# Designing an antibody against the anti-sigma F factor antagonist

The target is the anti-sigma F factor antagonist from Clostridia: MALQLEKRDRSLIAFIDGELDHHCAASIRETLDSAYQQAQIKNLILDFSKLTFMDSSGIGVIIGRYKMVQAGKGKMLITGISANVLRLLTLSGIHKIIPIVNNVETALKTV

The starting antibody Fv, with its heavy chain (HC) and light chain (LC) each numbered sequentially: VH: EVQLVESGGGLVKPGGSLKLSCAASGFTFSSYPMSWVRQTPEKRLEWVAMITGSGRSTYYPDSVKGRFTISRDNAKNTLYLQMSSLRSEDTAMYYCARNNMILALDYWGQGTLVTVSS VL: DIQMTQSPASQSASLGESVTITCLASQTILLFLAWYQQKPGKSPQLLIYAADELEDGVPSRFSGSGSGTKFSFKISSLQAEDFVSYYCQQTLNFPLTFGGGTKLEIK

Computed backbone of the complex, before any changes:
């Protein structure tokens, strides 16, 4: 698993490569929270274009970050998903609270 | 066509060891998590291990944790289950199965029988 | 661990009838439930995933429903080949636990 971060304007963009599971969930949570709490950051964009697996720990990371961003009155979006990842997010109910868009550039226009 | 073929089952005494193999074909093996599932003589199904496509993460129930090791060789399209400290309650038909994420086990092999008896 | 209580353990029915099998989860599993069919001497086969999604090639007489902790599996207009065993499985949390199974027998 690899996590790459970019900042554009007031948005933090996180690219997750590999698995988002119990093995890495705590580390990813801590890294995202630290980076999100920097001055001027309001929005969070998660790019799943290279995500290959996710378990219930990963679902918890996503929901926890949604609550954090919502409390700061920012926007959170998910991008770059495959059909199988979309199915997983839909069954967990994440699609009802976090918009899913095609790519990072579309997400940046939406925030 | 997805095919999964288990091998390596047999008769083993309590405390013994056995290594199962599962040859996979008809799909991109490294893209899928893989599981081992066993069926007892009483016909109960028990999931016993999963490994992610990369092989980085493994999962086990408490009943086999520390005794069983799941592994994969993505260059050979082969899944393994190393079993140690075998007990009579480990007697079962062992199936190799492909995961579709955590949604389901969408393809299963024919199984290989492991009998643990004195 | 999430315990799956499947009922009934066995059921008799006649050709053309409908049957319903129930699985109860010890805690919510949202929609993360699969149903499998197992013919004698064969490995299990996936019928339904995500509580109500039919796997490709599965006849429409099979259906699933439910969410949270209570799930149902129904076979309408029973065919001779349907008198075999069925298992549910929760797929939300590890360990991925199965129900105890239901053997369907012809009257």
């Amino acid at each position: 698993m690899a996590l790459q971060l970019e900042k554009r304007d007031r948005s933090l963009i996180a690219f997750i490569d590999g698995e988002l599971d119990h093995h890495c969930a705590a580390s990813i949570r801590e890294t995202l929270d630290s980076a999100y709490q920097q001055a001027q950051i309001k929005n969070l964009i998660l790019d799943f274009s290279k995500l290959t697996f996710m378990d219930s720990s990963g679902i918890g990371v996503i929901i926890g970050r949604y609550k954090m961003v919502q409390a700061g009155k920012g926007k959170m979006l998910i991008t770059g998903i495959s059909a199988n990842v979309l199915r997983l997010l839909t069954l967990s109910g994440i699609h009802k609270i976090i918009p899913i868009v095609n790519n990072v550039e579309t997400a940046l226009k939406t925030v | 066509e997805v095919q999964l073929v288990e091998s390596g089952g047999g008769l083993v005494k309590p405390g013994g060891s056995l290594k199962l193999s599962c040859a996979a074909s008809g799909f991109t093996f490294s893209s899928y998590p893989m599981s081992w599932v066993r069926q007892t003589p009483e016909k109960r199904l028990e999931w016993v291990a999963m490994i992610t496509g990369s092989g980085r993460s493994t999962y086990y129930p408490d009943s086999v944790k520390g005794r069983f090791t799941i592994s994969r060789d993505n260059a050979k399209n082969t899944l393994y289950l190393q079993m140690s400290s075998l007990r009579s309650e480990d007697t079962a038909m062992y199936y190799c199965a492909r995961n579709n994420m955590i949604l389901a086990l969408d393809y299963w092999g024919q199984g290989t029988l492991v009998t643990v008896s004195s | 661990d999430i315990q799956m209580t499947q009922s009934p353990a066995s059921q008799s029915a006649s050709l053309g009838e409908s049957v319903t099998i129930t699985c109860l989860a010890s805690q919510t599993i949202l929609l993360f439930l699969a149903w499998y069919q197992q013919k004698p001497g064969k490995s299990p086969q996936l019928l339904i995933y995500a509580a109500d999604e039919l796997e490709d090639g599965v006849p429409s007489r099979f259906s699933g429903s439910g969410s949270g902790t209570k799930f149902s599996f129904k076979i309408s207009s029973l065919q001779a080949e349907d008198f075999v065993s069925y298992y549910c499985q929760q797929t939300l949390n590890f360990p991925l636990t199965f129900g105890g199974g239901t053997k369907l027998e012809i009257k």

Every structure and change in binding described here comes from computation, not from measurement.

## CDR-H3 and its surroundings

What happens when HC M101Q puts an amide in place of a methionine in CDR-H3?

Prediction: The modelled interface improves. Methionine rests against target F53, N84 and V85, whereas glutamine lies against F53 and L88 and hydrogen-bonds to the backbone of T52 and M54. These bonds probably outweigh the one lost between HC N100 and target N84. The mutation is carried forward.

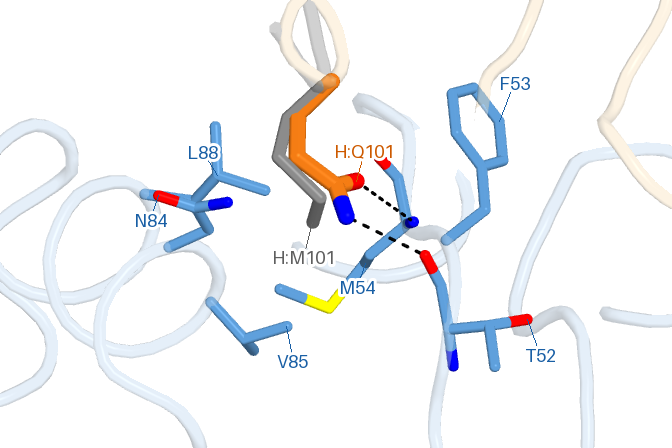
HC M101Q near target T52, F53 and M54, with the old side chain gray, the new one orange and target residues blue. Only one of the repeated predictions is pictured each time, with dashes for its possible hydrogen bonds; the discussion ignores those that don't recur across predictions.

How does the same loop respond to a positive charge, in HC L103R?

Prediction: Computed binding drops sharply. Leucine sits against R87 and L88 on a target helix, but the variant yields no reliable bound structure. Arginine plausibly spoils a nonpolar contact while bringing like charges together. Leucine stays.

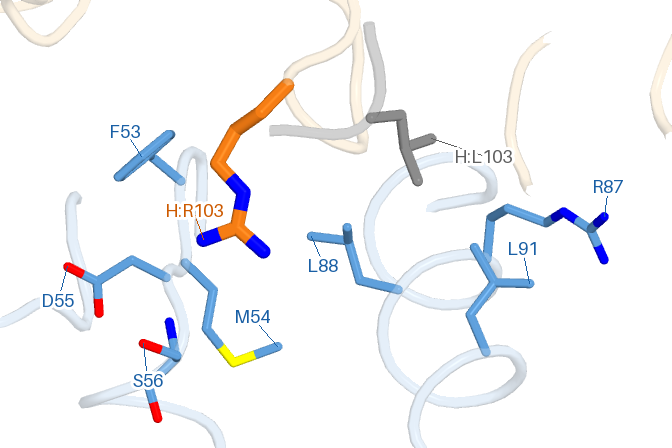
HC L103R, overlaid on the earlier design's pose, near target F53, R87, L88 and L91.

What about pairing CDR-H2 and CDR-H3 mutations, in HC R56G + HC I102L?

Prediction: The pair is expected to weaken binding and is set aside. Glycine gives up a salt bridge to target E19. Leucine keeps isoleucine's contact with target F53 and adds D55, while HC N100 regains its bond to target N84. The missing salt bridge may be the cost, but the two mutations cannot be separated here.

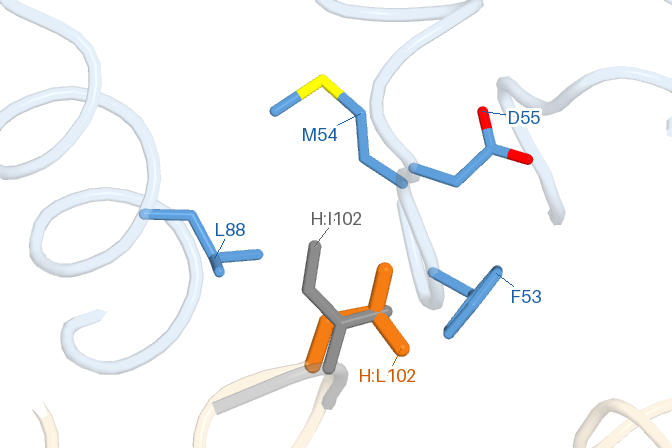
HC I102L beside target F53, M54, D55 and L88.

## CDR-H2 and the light-chain face

Where does HC T58V + LC Y49E, spanning CDR-H2 and the light-chain framework, take the design?

Prediction: Computed binding goes up, making this the best design so far. The tyrosine has no lasting contact with the target, while glutamate forms a salt bridge with target R87. Valine only grazes target H23, where threonine has a backbone hydrogen bond. HC L103 also gains contact with target L91, and LC E53 stops resting on R87. The new charge pair seems the likeliest benefit, though neither mutation is tested alone. Both are kept.

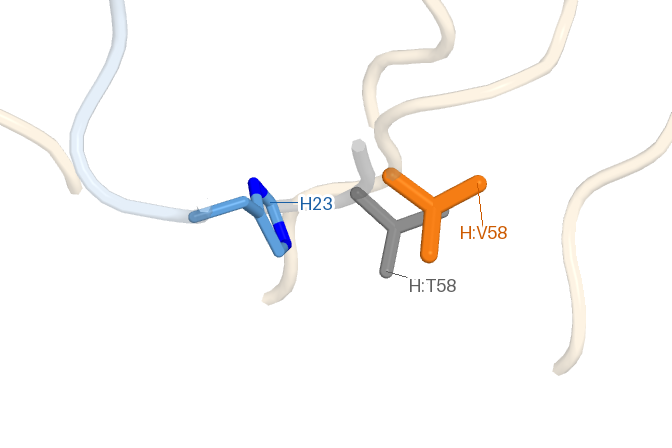
HC T58V next to target H23.

Suppose a hydroxyl leaves CDR-H2 and another enters CDR-L1: what follows from HC S54G + LC F32Y?

Prediction: Modelled binding stays about level. Glycine loses the hydrogen bond to target E19, while tyrosine remains against target L91 and bonds to S92 and the backbone of L88. Elsewhere, gains include a salt bridge from HC R56 to target D17, but HC S57 and Y59 lose bonds to target D21 and D55, respectively. The changes may cancel, and neither mutation is kept.

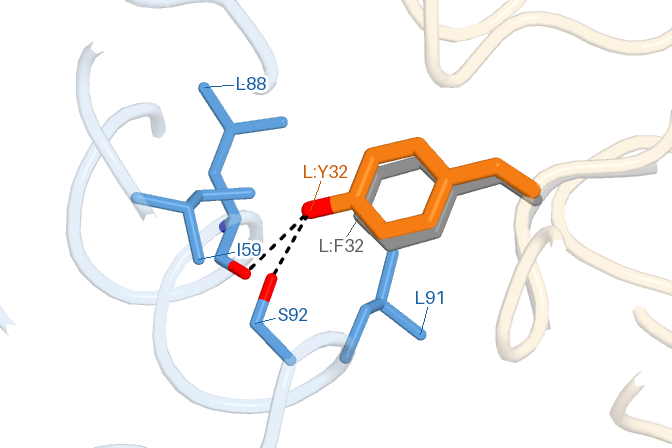
LC F32Y among target I59, L88, L91 and S92.

## The target's backbone and charged groups

What does shortening the CDR-H3 glutamine by one carbon, HC Q101N, do?

Prediction: The modelled interface deteriorates. In the best design so far, glutamine bonds to the backbone of target T52 and touches N84 and L88. Asparagine retains only L88, suggesting that its amide cannot reach the backbone. Glutamine stays.

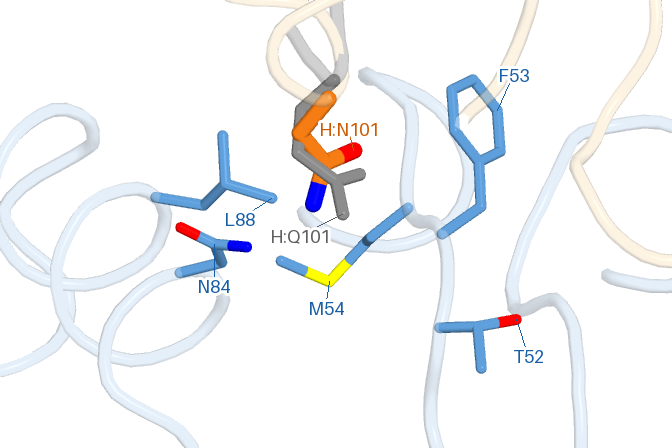
HC Q101N with target T52, N84 and L88.

How does an acidic side chain fare in CDR-H2, with HC S57E?

Prediction: It is expected to weaken binding greatly and is dropped. Serine hydrogen-bonds to target D21 and lies against H23, whereas the variant cannot be placed on the target with confidence. A longer, negative side chain is probably unwelcome so close to target D21 and E19.

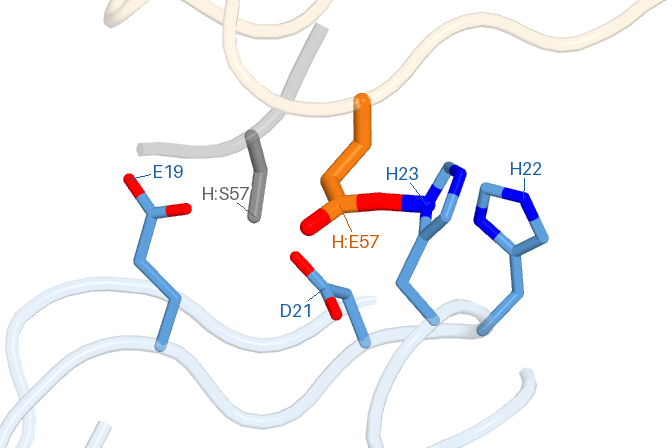
HC S57E near target E19, D21, H22 and H23.

And what of a larger aromatic ring system in CDR-L3, LC F94W?

Prediction: The mutation is predicted to strengthen binding. Phenylalanine only brushes target D55, while tryptophan lies against both F53 and D55 and hydrogen-bonds to D55. Its broader surface and ring NH appear to suit this mixed aromatic and acidic patch, even though HC Y59 loses its own bond to D55 and its contact with target H22. Tryptophan is carried forward.

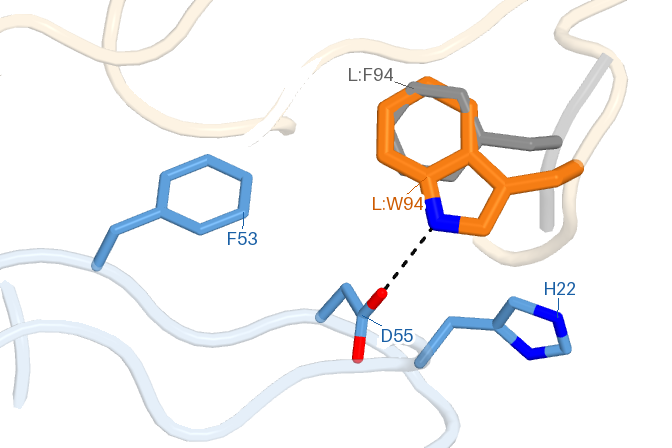
LC F94W beside target H22, F53 and D55.

What if a CDR-H2 serine simply loses its hydroxyl, as in HC S54A?

Prediction: Computed binding hardly moves. The hydrogen bond to target E19 disappears, leaving only a faint contact. That bond may be dispensable because HC T52 and R56 also engage E19. The design keeps serine.

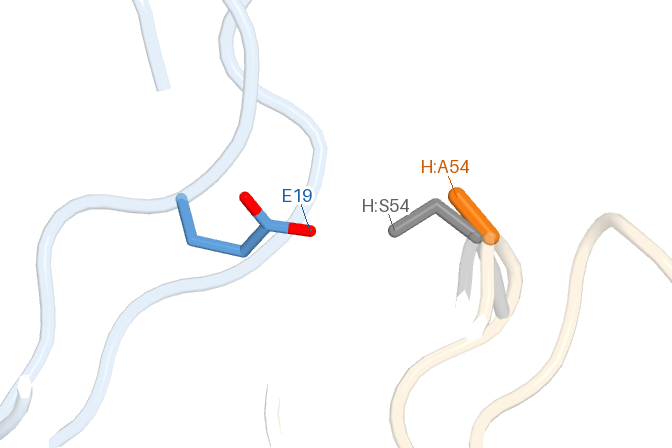
HC S54A next to target E19.

What comes of turning an amide into an acid in CDR-H3, with HC N100D?

Prediction: The modelled interface is about as good as before. Asparagine scarcely reaches target R87, and aspartate forms a salt bridge with it, while LC F32 loses contact with target S92. Since LC E49 already pairs with R87, another acid may have little to add. The mutation is not adopted.

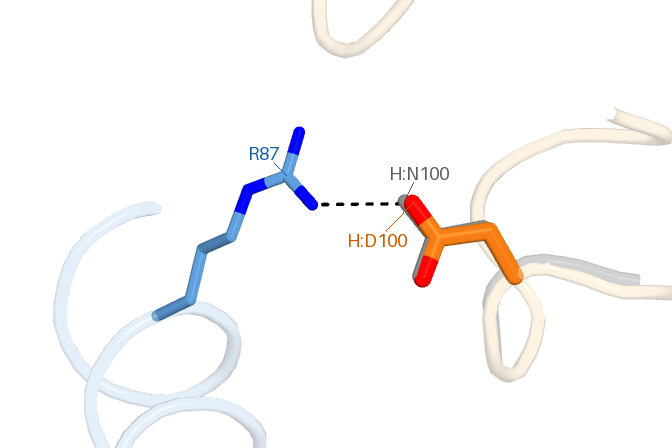
HC N100D next to target R87.

## Around the target helix carrying L91

How do bulkier residues in CDR-H2 and CDR-L1, HC S54I + LC L31W, affect the complex?

Prediction: The modelled interface deteriorates badly, and both are discarded. Isoleucine touches target E19 without serine's hydrogen bond, and tryptophan largely loses leucine's contact with target L91. HC Y59 regains target H22 and D55 but leaves F53, and LC L30 leaves target S92. Since alanine is tolerated at HC 54, the lost serine bond is an unlikely explanation by itself. Excess bulk at either site could be responsible.

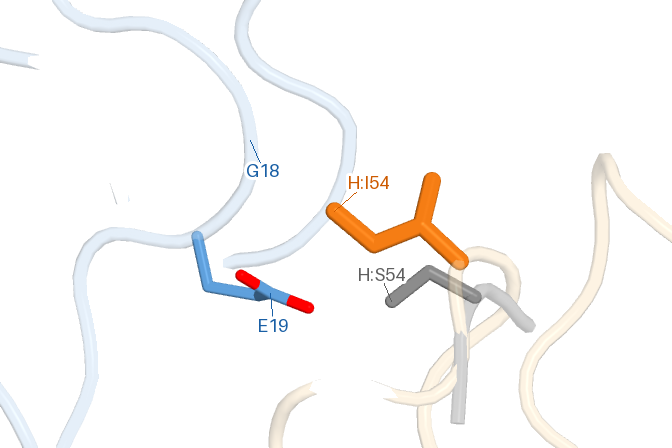
HC S54I beside target G18 and E19.

What results when leucines in CDR-H3 and CDR-L1 become other hydrophobic residues, in HC L103V + LC L31F?

Prediction: Computed binding falls steeply, so both leucines remain. HC L103 spans target R87, L88 and L91, and LC L31 also meets L91. The variant gives no trustworthy bound arrangement to compare. Side-chain shape probably matters along this helix, although either mutation could be the cause.

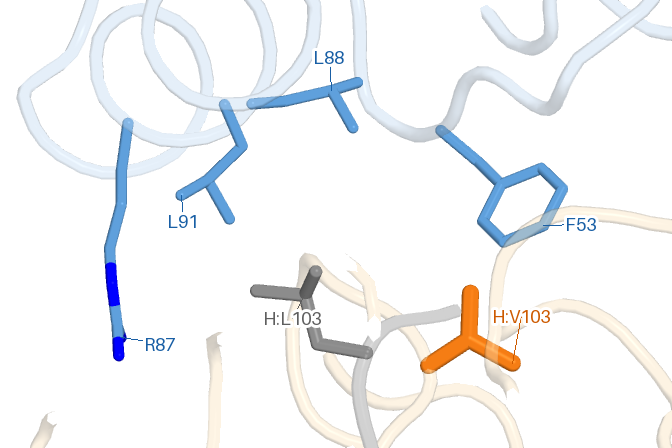
HC L103V near target F53, R87, L88 and L91.

What does trimming only the CDR-H3 leucine, HC L103A, reveal?

Prediction: A large loss of binding is computed. Alanine makes no lasting contact with the target, giving up R87, L88 and L91. HC I102 picks up target L91 and several CDR-H2 contacts shift, apparently without compensating. This single mutation suggests that leucine's nonpolar reach is important, and leucine is retained.

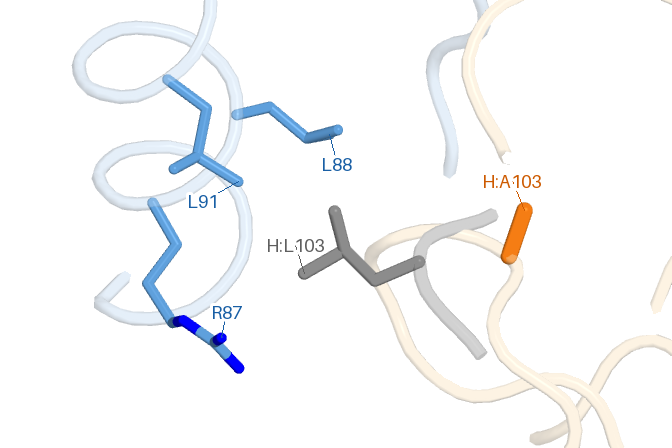
HC L103A facing target R87, L88 and L91.

## CDR-L3 and target S56

What happens when a CDR-L3 leucine becomes arginine, in LC L92R?

Prediction: Expected binding is essentially unchanged. The backbone hydrogen bond to target S56 survives, though leucine's packing against S56 is lost, as is the contact of LC F32 with target S92. A bond made through the backbone may explain the tolerance for a different side chain. The variant is not taken up.

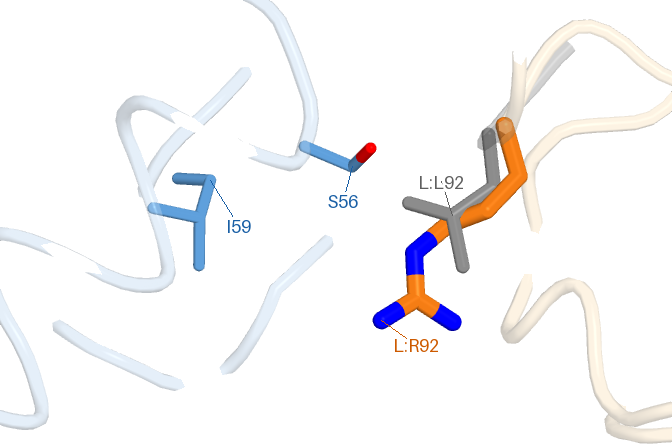
LC L92R near target S56 and I59.

And if its polar neighbour turns nonpolar, with LC N93L?

Prediction: The modelled interface holds steady. Asparagine's hydrogen bond to target S56 gives way to a glancing contact, while HC Y59 regains target H22. The bond may be worth little, perhaps because water can replace it. Asparagine stays.

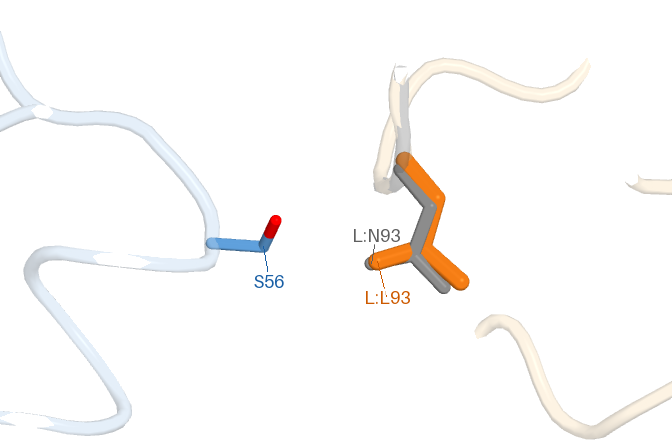
LC N93L next to target S56.

## The heavy-chain loops over target E19 and F53

How does an aromatic residue do in CDR-H2, with HC T52Y?

Prediction: It is predicted to weaken binding severely. The binder's threonine hydrogen-bonds to target E19 and fits against both E19 and F53. With tyrosine, no dependable complex emerges, possibly because the ring is too large for that space. Threonine is kept.

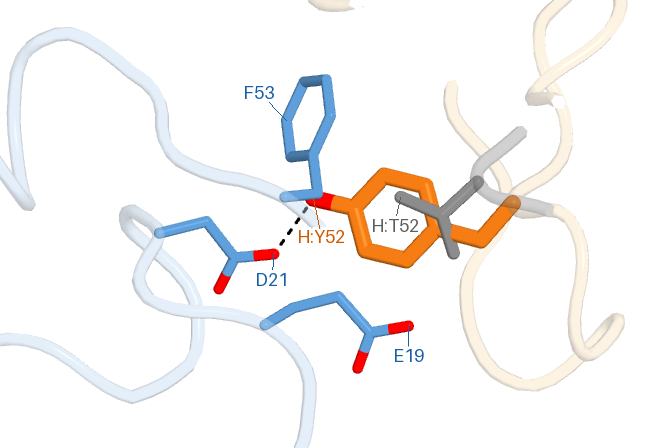
HC T52Y among target E19, D21 and F53.

What follows when the long, charged residue in that loop becomes short and polar, in HC R56T?

Prediction: Computed binding remains much the same. Arginine's salt bridge and packing with target E19 are replaced by a hydrogen bond to the same residue. A neutral polar partner seems sufficient, which the earlier glycine could not supply. Arginine stays in place.

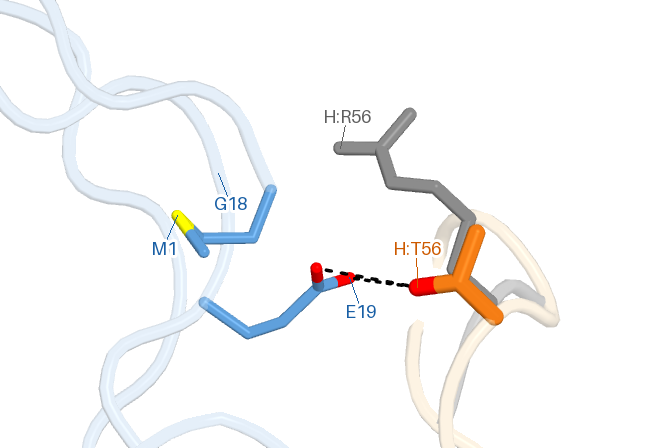
HC R56T with target M1, G18 and E19.

What is the effect of replacing the CDR-H1 proline, in HC P33L?

Prediction: Modelled binding goes down substantially, and proline is retained. Both residues lie against target F53, and HC Y59 even gains contact with target H22, so the contacts do not explain the result. Proline's restraint on loop shape is one possible reason.

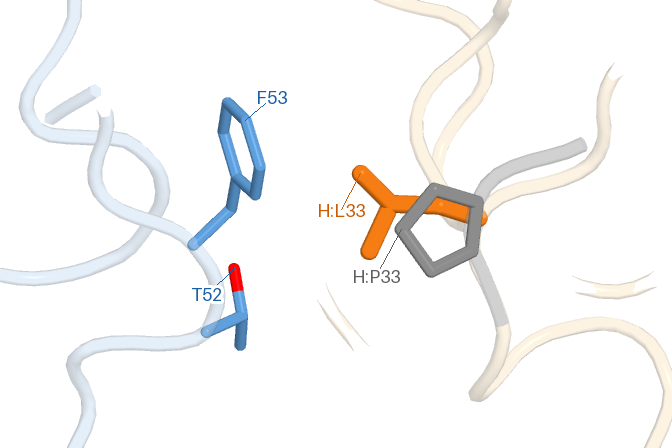
HC P33L beside target T52 and F53.

## The interface as a whole

The best design overall carries HC T58V + HC M101Q + LC Y49E + LC F94W. It is predicted to bind far better than the starting antibody, with moderate confidence in the modelled interface.

Its sequence is: VH: EVQLVESGGGLVKPGGSLKLSCAASGFTFSSYPMSWVRQTPEKRLEWVAMITGSGRSVYYPDSVKGRFTISRDNAKNTLYLQMSSLRSEDTAMYYCARNNQILALDYWGQGTLVTVSS VL: DIQMTQSPASQSASLGESVTITCLASQTILLFLAWYQQKPGKSPQLLIEAADELEDGVPSRFSGSGSGTKFSFKISSLQAEDFVSYYCQQTLNWPLTFGGGTKLEIK

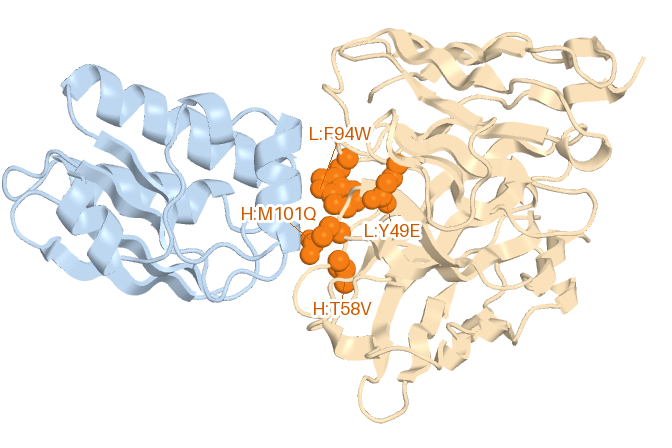
The whole final complex, with the target pale blue, the binder pale orange and side chains that differ from the start as orange spheres.

So what does this target want from a binder? The predictions favor well-fitted nonpolar side chains over two patches. Target F53 is met by HC P33, M50 and Y59 and by LC W94, which also hydrogen-bonds to target D55. The target helix around L88 and L91 is covered by HC L103, with LC L31 and F32 alongside.

They also favor polar groups of suitable reach and charge: glutamine at HC 101 for the backbone of target T52, and small hydroxyl residues at HC 52 and 57 for target E19 and D21. An acid at LC 49 appears to suit target R87, although it is tested only together with HC T58V. HC 54, 56 and 100 and LC 92 and 93 each tolerate some change without a computed gain.

The predictions argue against shortening HC Q101 or L103, putting arginine at HC 103 or glutamate at HC 57 near like charges on the target, and introducing tyrosine at HC 52 or leucine at HC 33. Aromatic residues at LC 31 also merit caution, though that evidence comes only from paired mutations.